# Fitting a minibinder to a DUF4180 protein

A methionine sat on a helix of the target, with a greasy patch to one side and polar side chains to the other. The target was a DUF4180 domain-containing protein from Hyphomonadaceae, and the binder a helical protein of 92 residues. All structures and binding changes here came from computer prediction, with nothing measured in the lab.

Target sequence: MKIEQISGIRVAFVDTNGPPLKQEADALTLLGDMYGSEADWITIPAERLHPDMLDLSTRQFGLFLQKFMNYHARVAILGDTRAMAASSKPMADFIRESNRGQHVLFMPDRAALSARLAGA

Starting binder: SEEQEERIRERMYELFDEFTDDDDYLEVLAFLLQRVLFDNFPNLSPEAIAEINEILQDMVDEIENSGLTYEEAEELLEEVIEELFDVIYEDQ

That methionine was target M69. The binder laid its second helix across the site, with the first and third helices covering the edges. Below, target residues are labelled as such, and all others are the binder's.

## D to Y at position 23, R to Y at position 35

D23 had no steady contact. R35 rested against target M69 and H103, and bound target E97 through a salt bridge and a backbone hydrogen bond. Against the starting design, this candidate was predicted to bind far more weakly. Y23 made no steady contact either, while Y35 hydrogen-bonded to the target backbone around H103. Those bonds probably could not replace the charge pairing with target E97.

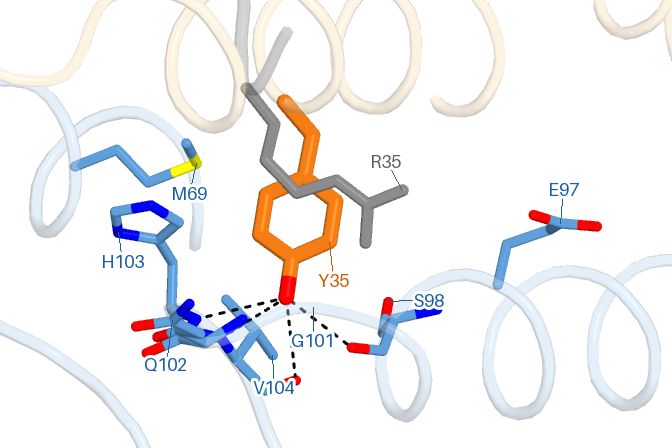
R to Y at position 35 near target M69, E97 and H103, with the old side chain gray, the new one orange and target residues blue. Each close-up shows one of several predicted models, with close polar atoms joined by dashes; some don't hold up in repeat predictions, and the text doesn't count them.

## D to N at position 24, Y to W at position 25, F to H at position 38

D24 touched target S57 and P90, Y25 met target P90 and D93, and F38 lay on target M69. With these substitutions, predicted binding was diminished. N24 shifted toward target L56 and H38 kept its partner, but W25 lost steady contact, perhaps loosening this edge.

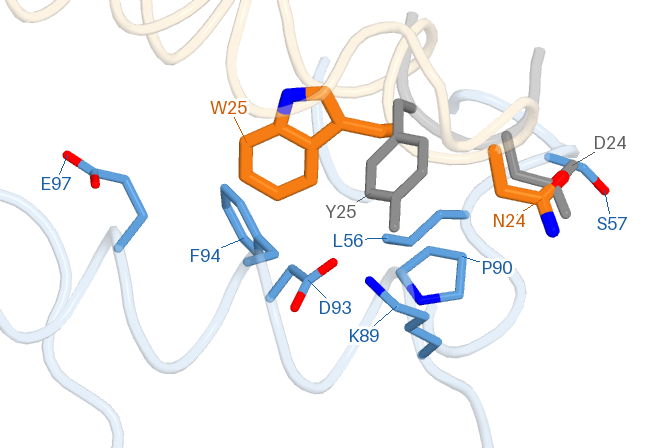
D to N at position 24 and Y to W at position 25, near target S57, P90 and D93.

## Q to L at position 34, F to H at position 38

Q34 hydrogen-bonded to target Q66 and N70, and F38 covered target M69. With this pair in place, modelled binding was much weaker. H38 gained hydrogen bonds, including one to target H72, but leucine's side chain can form none, and N53 also released target N70. Leaving the target's amides unpaired may have been costly.

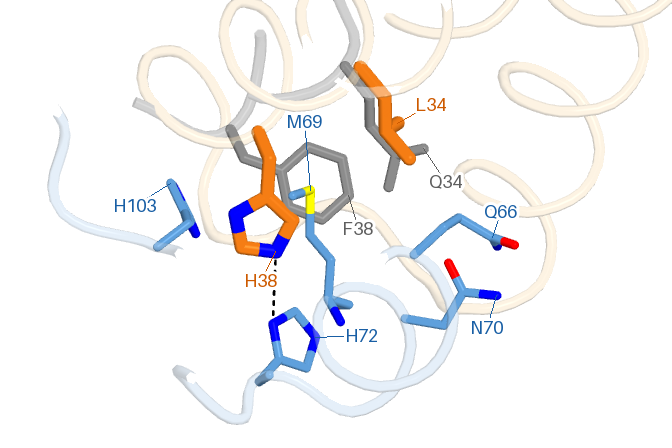
Q to L at position 34 and F to H at position 38, near target Q66, M69, N70 and H72.

## Y to R at position 25, L to I at position 32

Y25 lay on target P90 and hydrogen-bonded to target D93, while L32 touched target F94 and E97. Together, the substitutions were predicted to disfavor binding strongly. R25 formed a salt bridge with target D93 but approached the like charge of target K89. I32 kept only target F94, and R35 lost packing, suggesting a disturbed center.

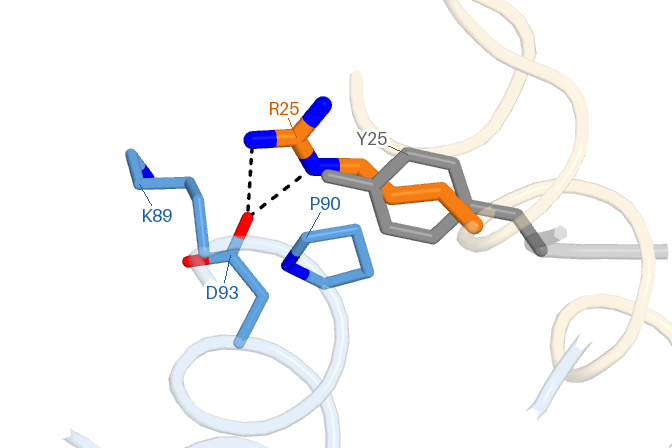
Y to R at position 25, near target K89, P90 and D93.

## D to Q at position 24, L to A at position 32

D24 bordered target S57 and P90, and L32 leaned on target F94 and E97. Against the best design so far, this candidate was expected to bind far more weakly. Q24 kept only target P90. A32 no longer reached target F94, probably leaving a gap over that ring.

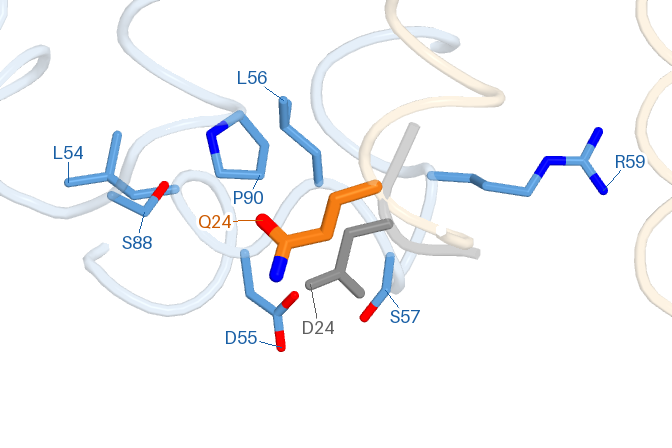
D to Q at position 24, near target S57 and P90.

## Q to Y at position 34, R to Y at position 35

Q34 paired with target Q66 and N70, and R35 with target E97. In the presence of both tyrosines, computed binding fell. Y34 retained a hydrogen bond to target N70, but Y35 again traded the salt bridge for backbone bonds, apparently a poor exchange.

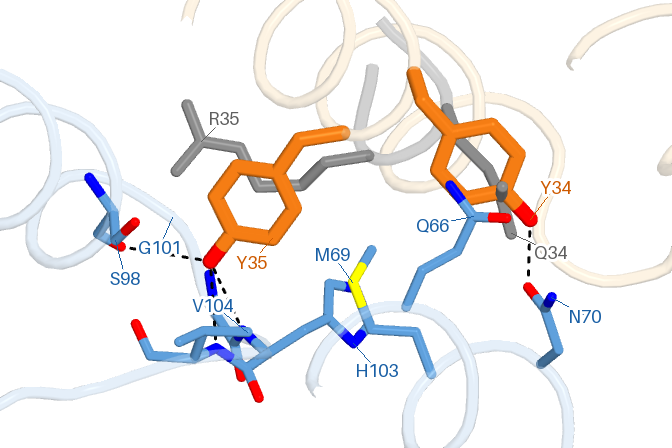
Q to Y at position 34 and R to Y at position 35, near target Q66, M69, N70 and H103.

## L to V at position 15, Q to M at position 34

L15 rested on target E97, and Q34 bonded to target Q66 and N70. With these substitutions in place, predicted binding was far weaker. The shorter V15 only grazed its partner, and M34 touched just target M69. As with leucine, a nonpolar side chain at 34 seemed ill suited to the neighboring amides.

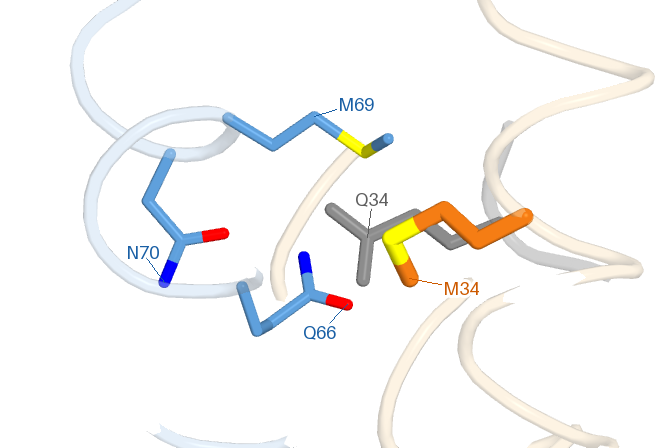
Q to M at position 34, near target Q66, M69 and N70.

## F to Y at position 31, Q to V at position 34, R to K at position 35

F31 sat among target L65, Q66, M69, F94 and V104, while Q34 and R35 supplied polar links nearby. Taken together, the changes strongly disfavored modelled binding. No reliable arrangement of the complex emerged, so the contacts could not explain the loss.

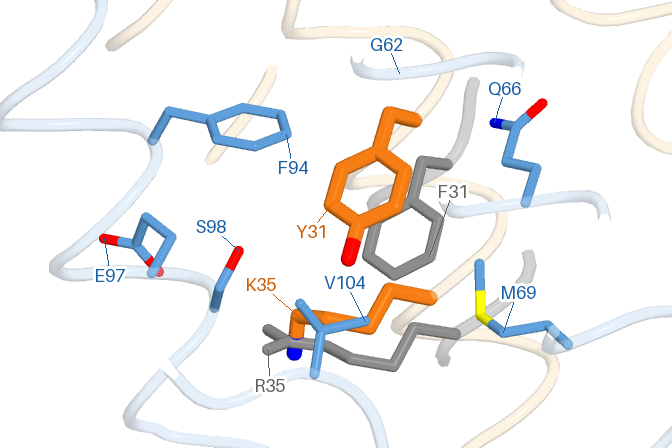
F to Y at position 31 and R to K at position 35, with target M69, F94, E97 and V104.

## E to L at position 18, E to Q at position 27, F to A at position 38

E18 formed a salt bridge with target R96 but sat near the negative target E97. E27 lay along target R59, G62 and L63, and F38 touched target M69. This candidate was predicted to bind more tightly and became the best design so far, carrying all three substitutions forward.

L18 packed on target E97, Q27 kept the old packing, and A38 touched target M69 and H103. Relief of charge repulsion may have helped, though no substitution was tested alone. Y25 also lost its hydrogen bond to target D93, which therefore seemed dispensable.

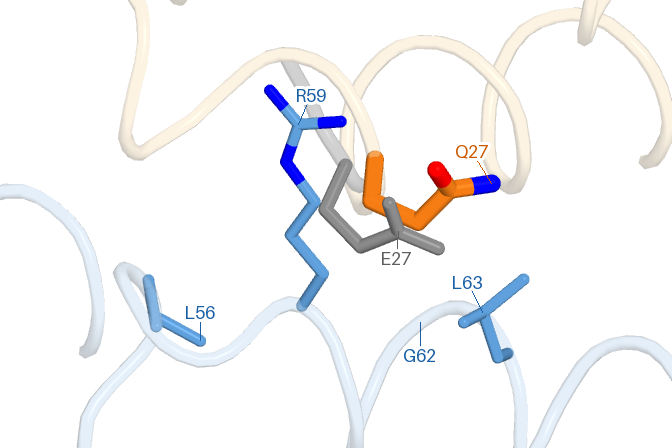
E to Q at position 27, near target R59, G62 and L63.

## Q to E at position 34, D to N at position 39, I to N at position 49

Q34 bonded to target Q66 and N70, D39 bonded to target H103, and I49 touched target N70. With these changes, predicted binding dropped sharply. N39 switched to target Q102, E34 merely brushed target Q66, and N49 lost steady contact. Glutamate lacks glutamine's hydrogen-bond donor, which may have mattered here.

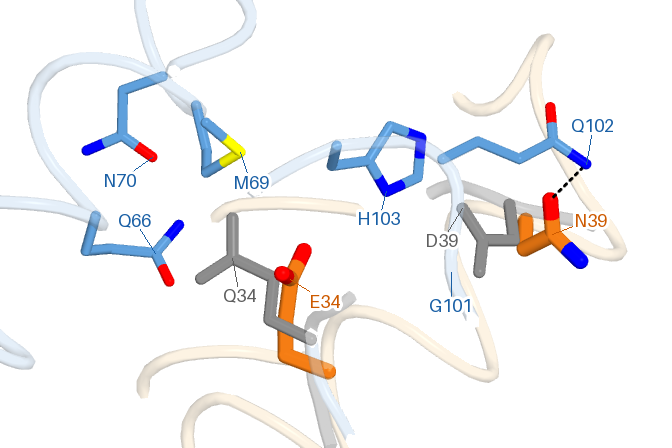
Q to E at position 34 and D to N at position 39, near target Q66, N70, Q102 and H103.

## A to V at position 38, V to I at position 60, E to Q at position 64

A38 touched target M69 and H103. V60 grazed target R59, with which E64 formed a salt bridge. With the substitutions in place, expected binding was far weaker. V38 and I60 kept the same contacts, but Q64 offered only a neutral hydrogen bond, and N53 released target N70. Either loss could have contributed.

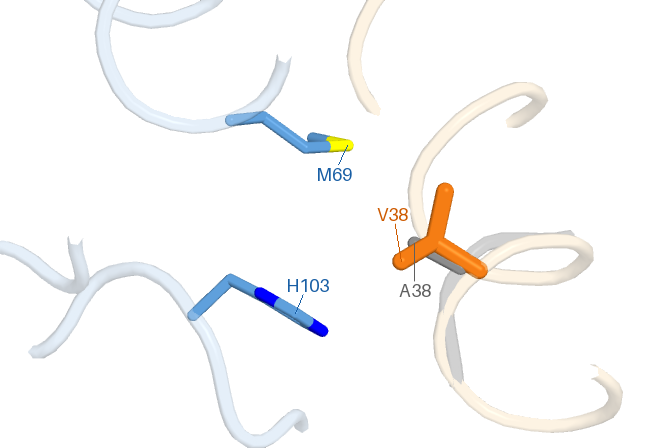
A to V at position 38, near target M69 and H103.

## F to M at position 19, D to S at position 24, F to D at position 31

F19 lay on target D93 and F94, D24 touched target S57, and F31 filled the greasy patch. As a group, the substitutions strongly disfavored predicted binding. S24 kept its partner, M19 lost contact, and D31 touched only target Q66. A small charged side chain was probably a poor cover for nonpolar surface.

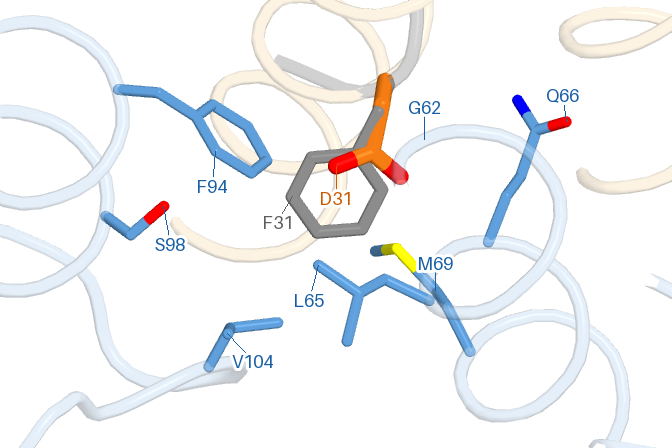
F to D at position 31, among target L65, Q66, M69, F94 and V104.

## Y to W at position 25, V to I at position 28, D to N at position 61

Y25 touched target L56 and P90, V28 touched target L56 and F94, and D61 skimmed target R59. Against the best design so far, this candidate was modelled as a much weaker binder. W25 and I28 kept their partners, and N61 lost only a marginal contact, leaving the result largely unexplained.

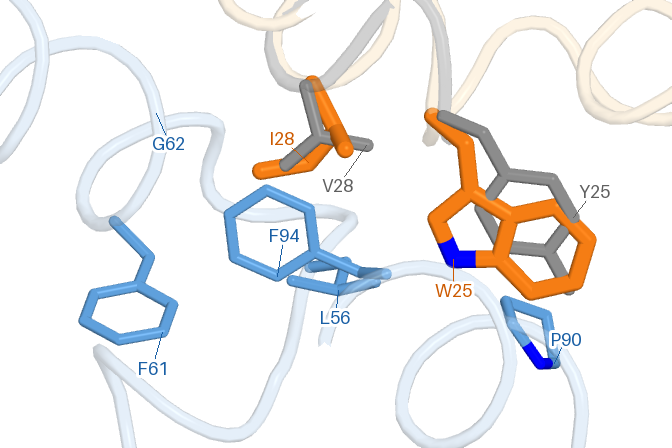
Y to W at position 25 and V to I at position 28, near target L56, P90 and F94.

## D to T at position 24, Y to M at position 25, F to I at position 31

D24 met target S57, Y25 met target L56 and P90, and F31 reached across the patch to target V104. In the presence of these substitutions, computed binding was greatly diminished. T24 and M25 kept their contacts. I31 gained target G62 but missed target V104, and Q34 and R35 lost hydrogen bonds. Being nonpolar was apparently insufficient without the ring's reach.

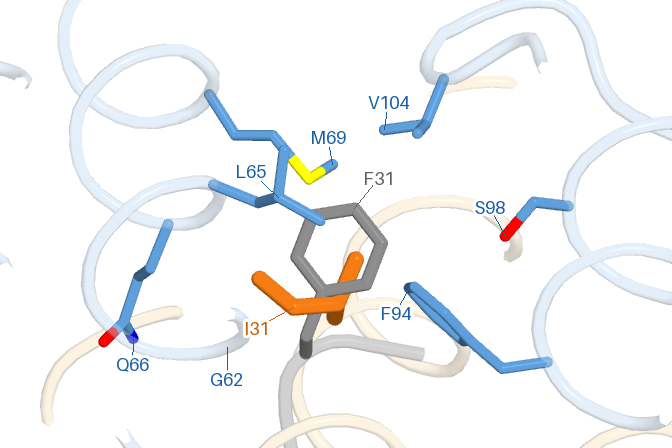
F to I at position 31, among target G62, M69, F94 and V104.

## L to Y at position 18, Q to E at position 27

L18 rested on target E97, and Q27 on target R59, G62 and L63. With this pair in place, predicted binding was far weaker. Y18 hydrogen-bonded to target D93 and R96, while E27 formed a salt bridge with target R59 and left its other partners. F19 also lost target F94, so the polar gains may have come at the expense of packing.

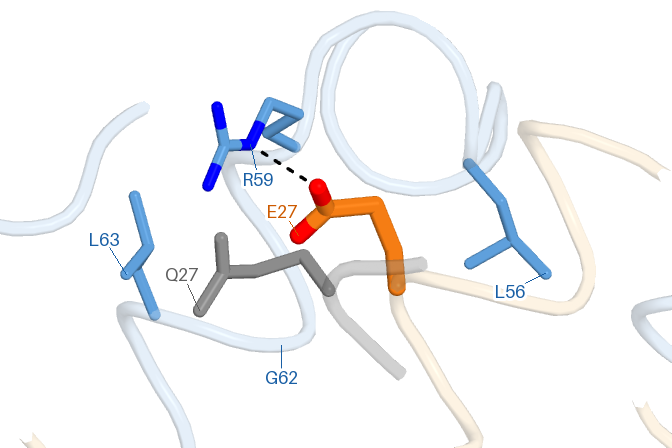
Q to E at position 27, near target R59, G62 and L63.

## D to L at position 23, E to D at position 64

D23 grazed target R59, and E64 formed a salt bridge with it. Together, the substitutions were predicted to disfavor binding. Both contacts survived, though D24 lost target S57. The contacts offered no clear explanation.

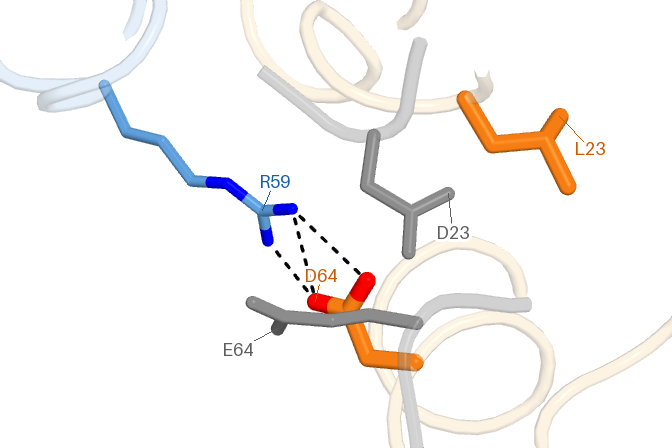
D to L at position 23 and E to D at position 64, near target R59.

## F to I at position 31, Q to R at position 34, I to L at position 49

F31 occupied the greasy patch, Q34 bonded to target Q66 and N70, and I49 touched target N70. Against the best design so far, this candidate was expected to bind far more weakly. I31 again missed target V104, R34 kept only target M69, and L49 just brushed target H72. Both central packing and amide pairing seemed to suffer.

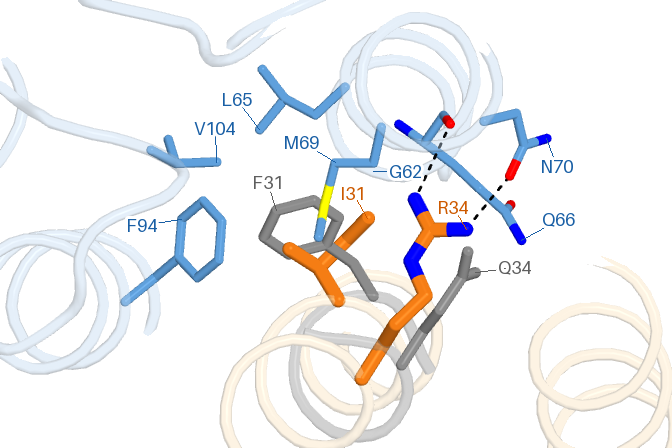
F to I at position 31 and Q to R at position 34, near target Q66, M69, N70 and V104.

## F to W at position 19, D to N at position 24, I to V at position 49

F19 touched target D93 and F94, D24 touched target S57, and I49 touched target N70. With these substitutions, modelled binding fell steeply. N24 and V49 retained their partners, but W19 lost steady contact, as methionine had. Phenylalanine may have fitted this spot better than either.

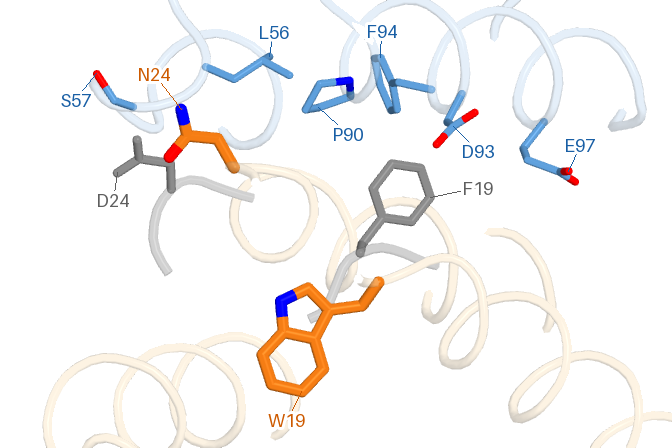
F to W at position 19 and D to N at position 24, near target S57, D93 and F94.

## D to E at position 39, E to V at position 74

D39 hydrogen-bonded to target H103, and E74 had no steady contact. With this pair in place, predicted binding was stronger, and both substitutions were kept. E39 only brushed target G101 and H103, and V74 made no steady contact. R35 regained a salt bridge with target E97 that had lapsed along the way, a possible but indirect explanation.

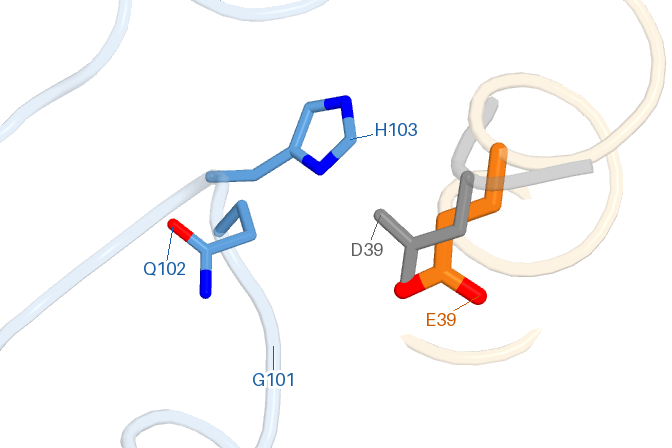
D to E at position 39, near target G101, Q102 and H103.

## The resulting design

That candidate was the best overall, with a confidently modelled interface and much stronger predicted binding than the start. It carried L18, Q27, A38, E39 and V74.

Final binder: SEEQEERIRERMYELFDLFTDDDDYLQVLAFLLQRVLAENFPNLSPEAIAEINEILQDMVDEIENSGLTYEEAVELLEEVIEELFDVIYEDQ

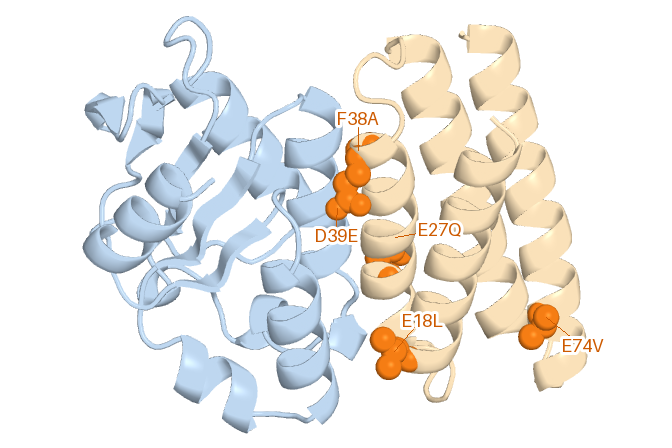
The whole final complex, with the target pale blue, the binder pale orange and side chains that differ from the start as orange spheres.

## What this target wants

Because substitutions always came in groups, the preferences of single positions remain inferences. The predictions favored a nonpolar center, with F31 spanning target L65, M69, F94 and V104, supported by F19, V28 and L32 around target F94. Beside it they favored neutral amides, Q34 and N53, facing target Q66 and N70, with I49 packed nearby. Opposite charges completed the interface: R11 and R35 for target E97, and E64 for target R59.

At the edges, the predictions favored a design with leucine at 18, uncharged glutamine at 27 and a small residue at 38. They went against candidates that shrank position 31 or 32, replaced Q34 or R35, or put tryptophan at 19 or 25. New hydrogen bonds and salt bridges were no guarantee of better predicted binding, especially when existing packing was lost.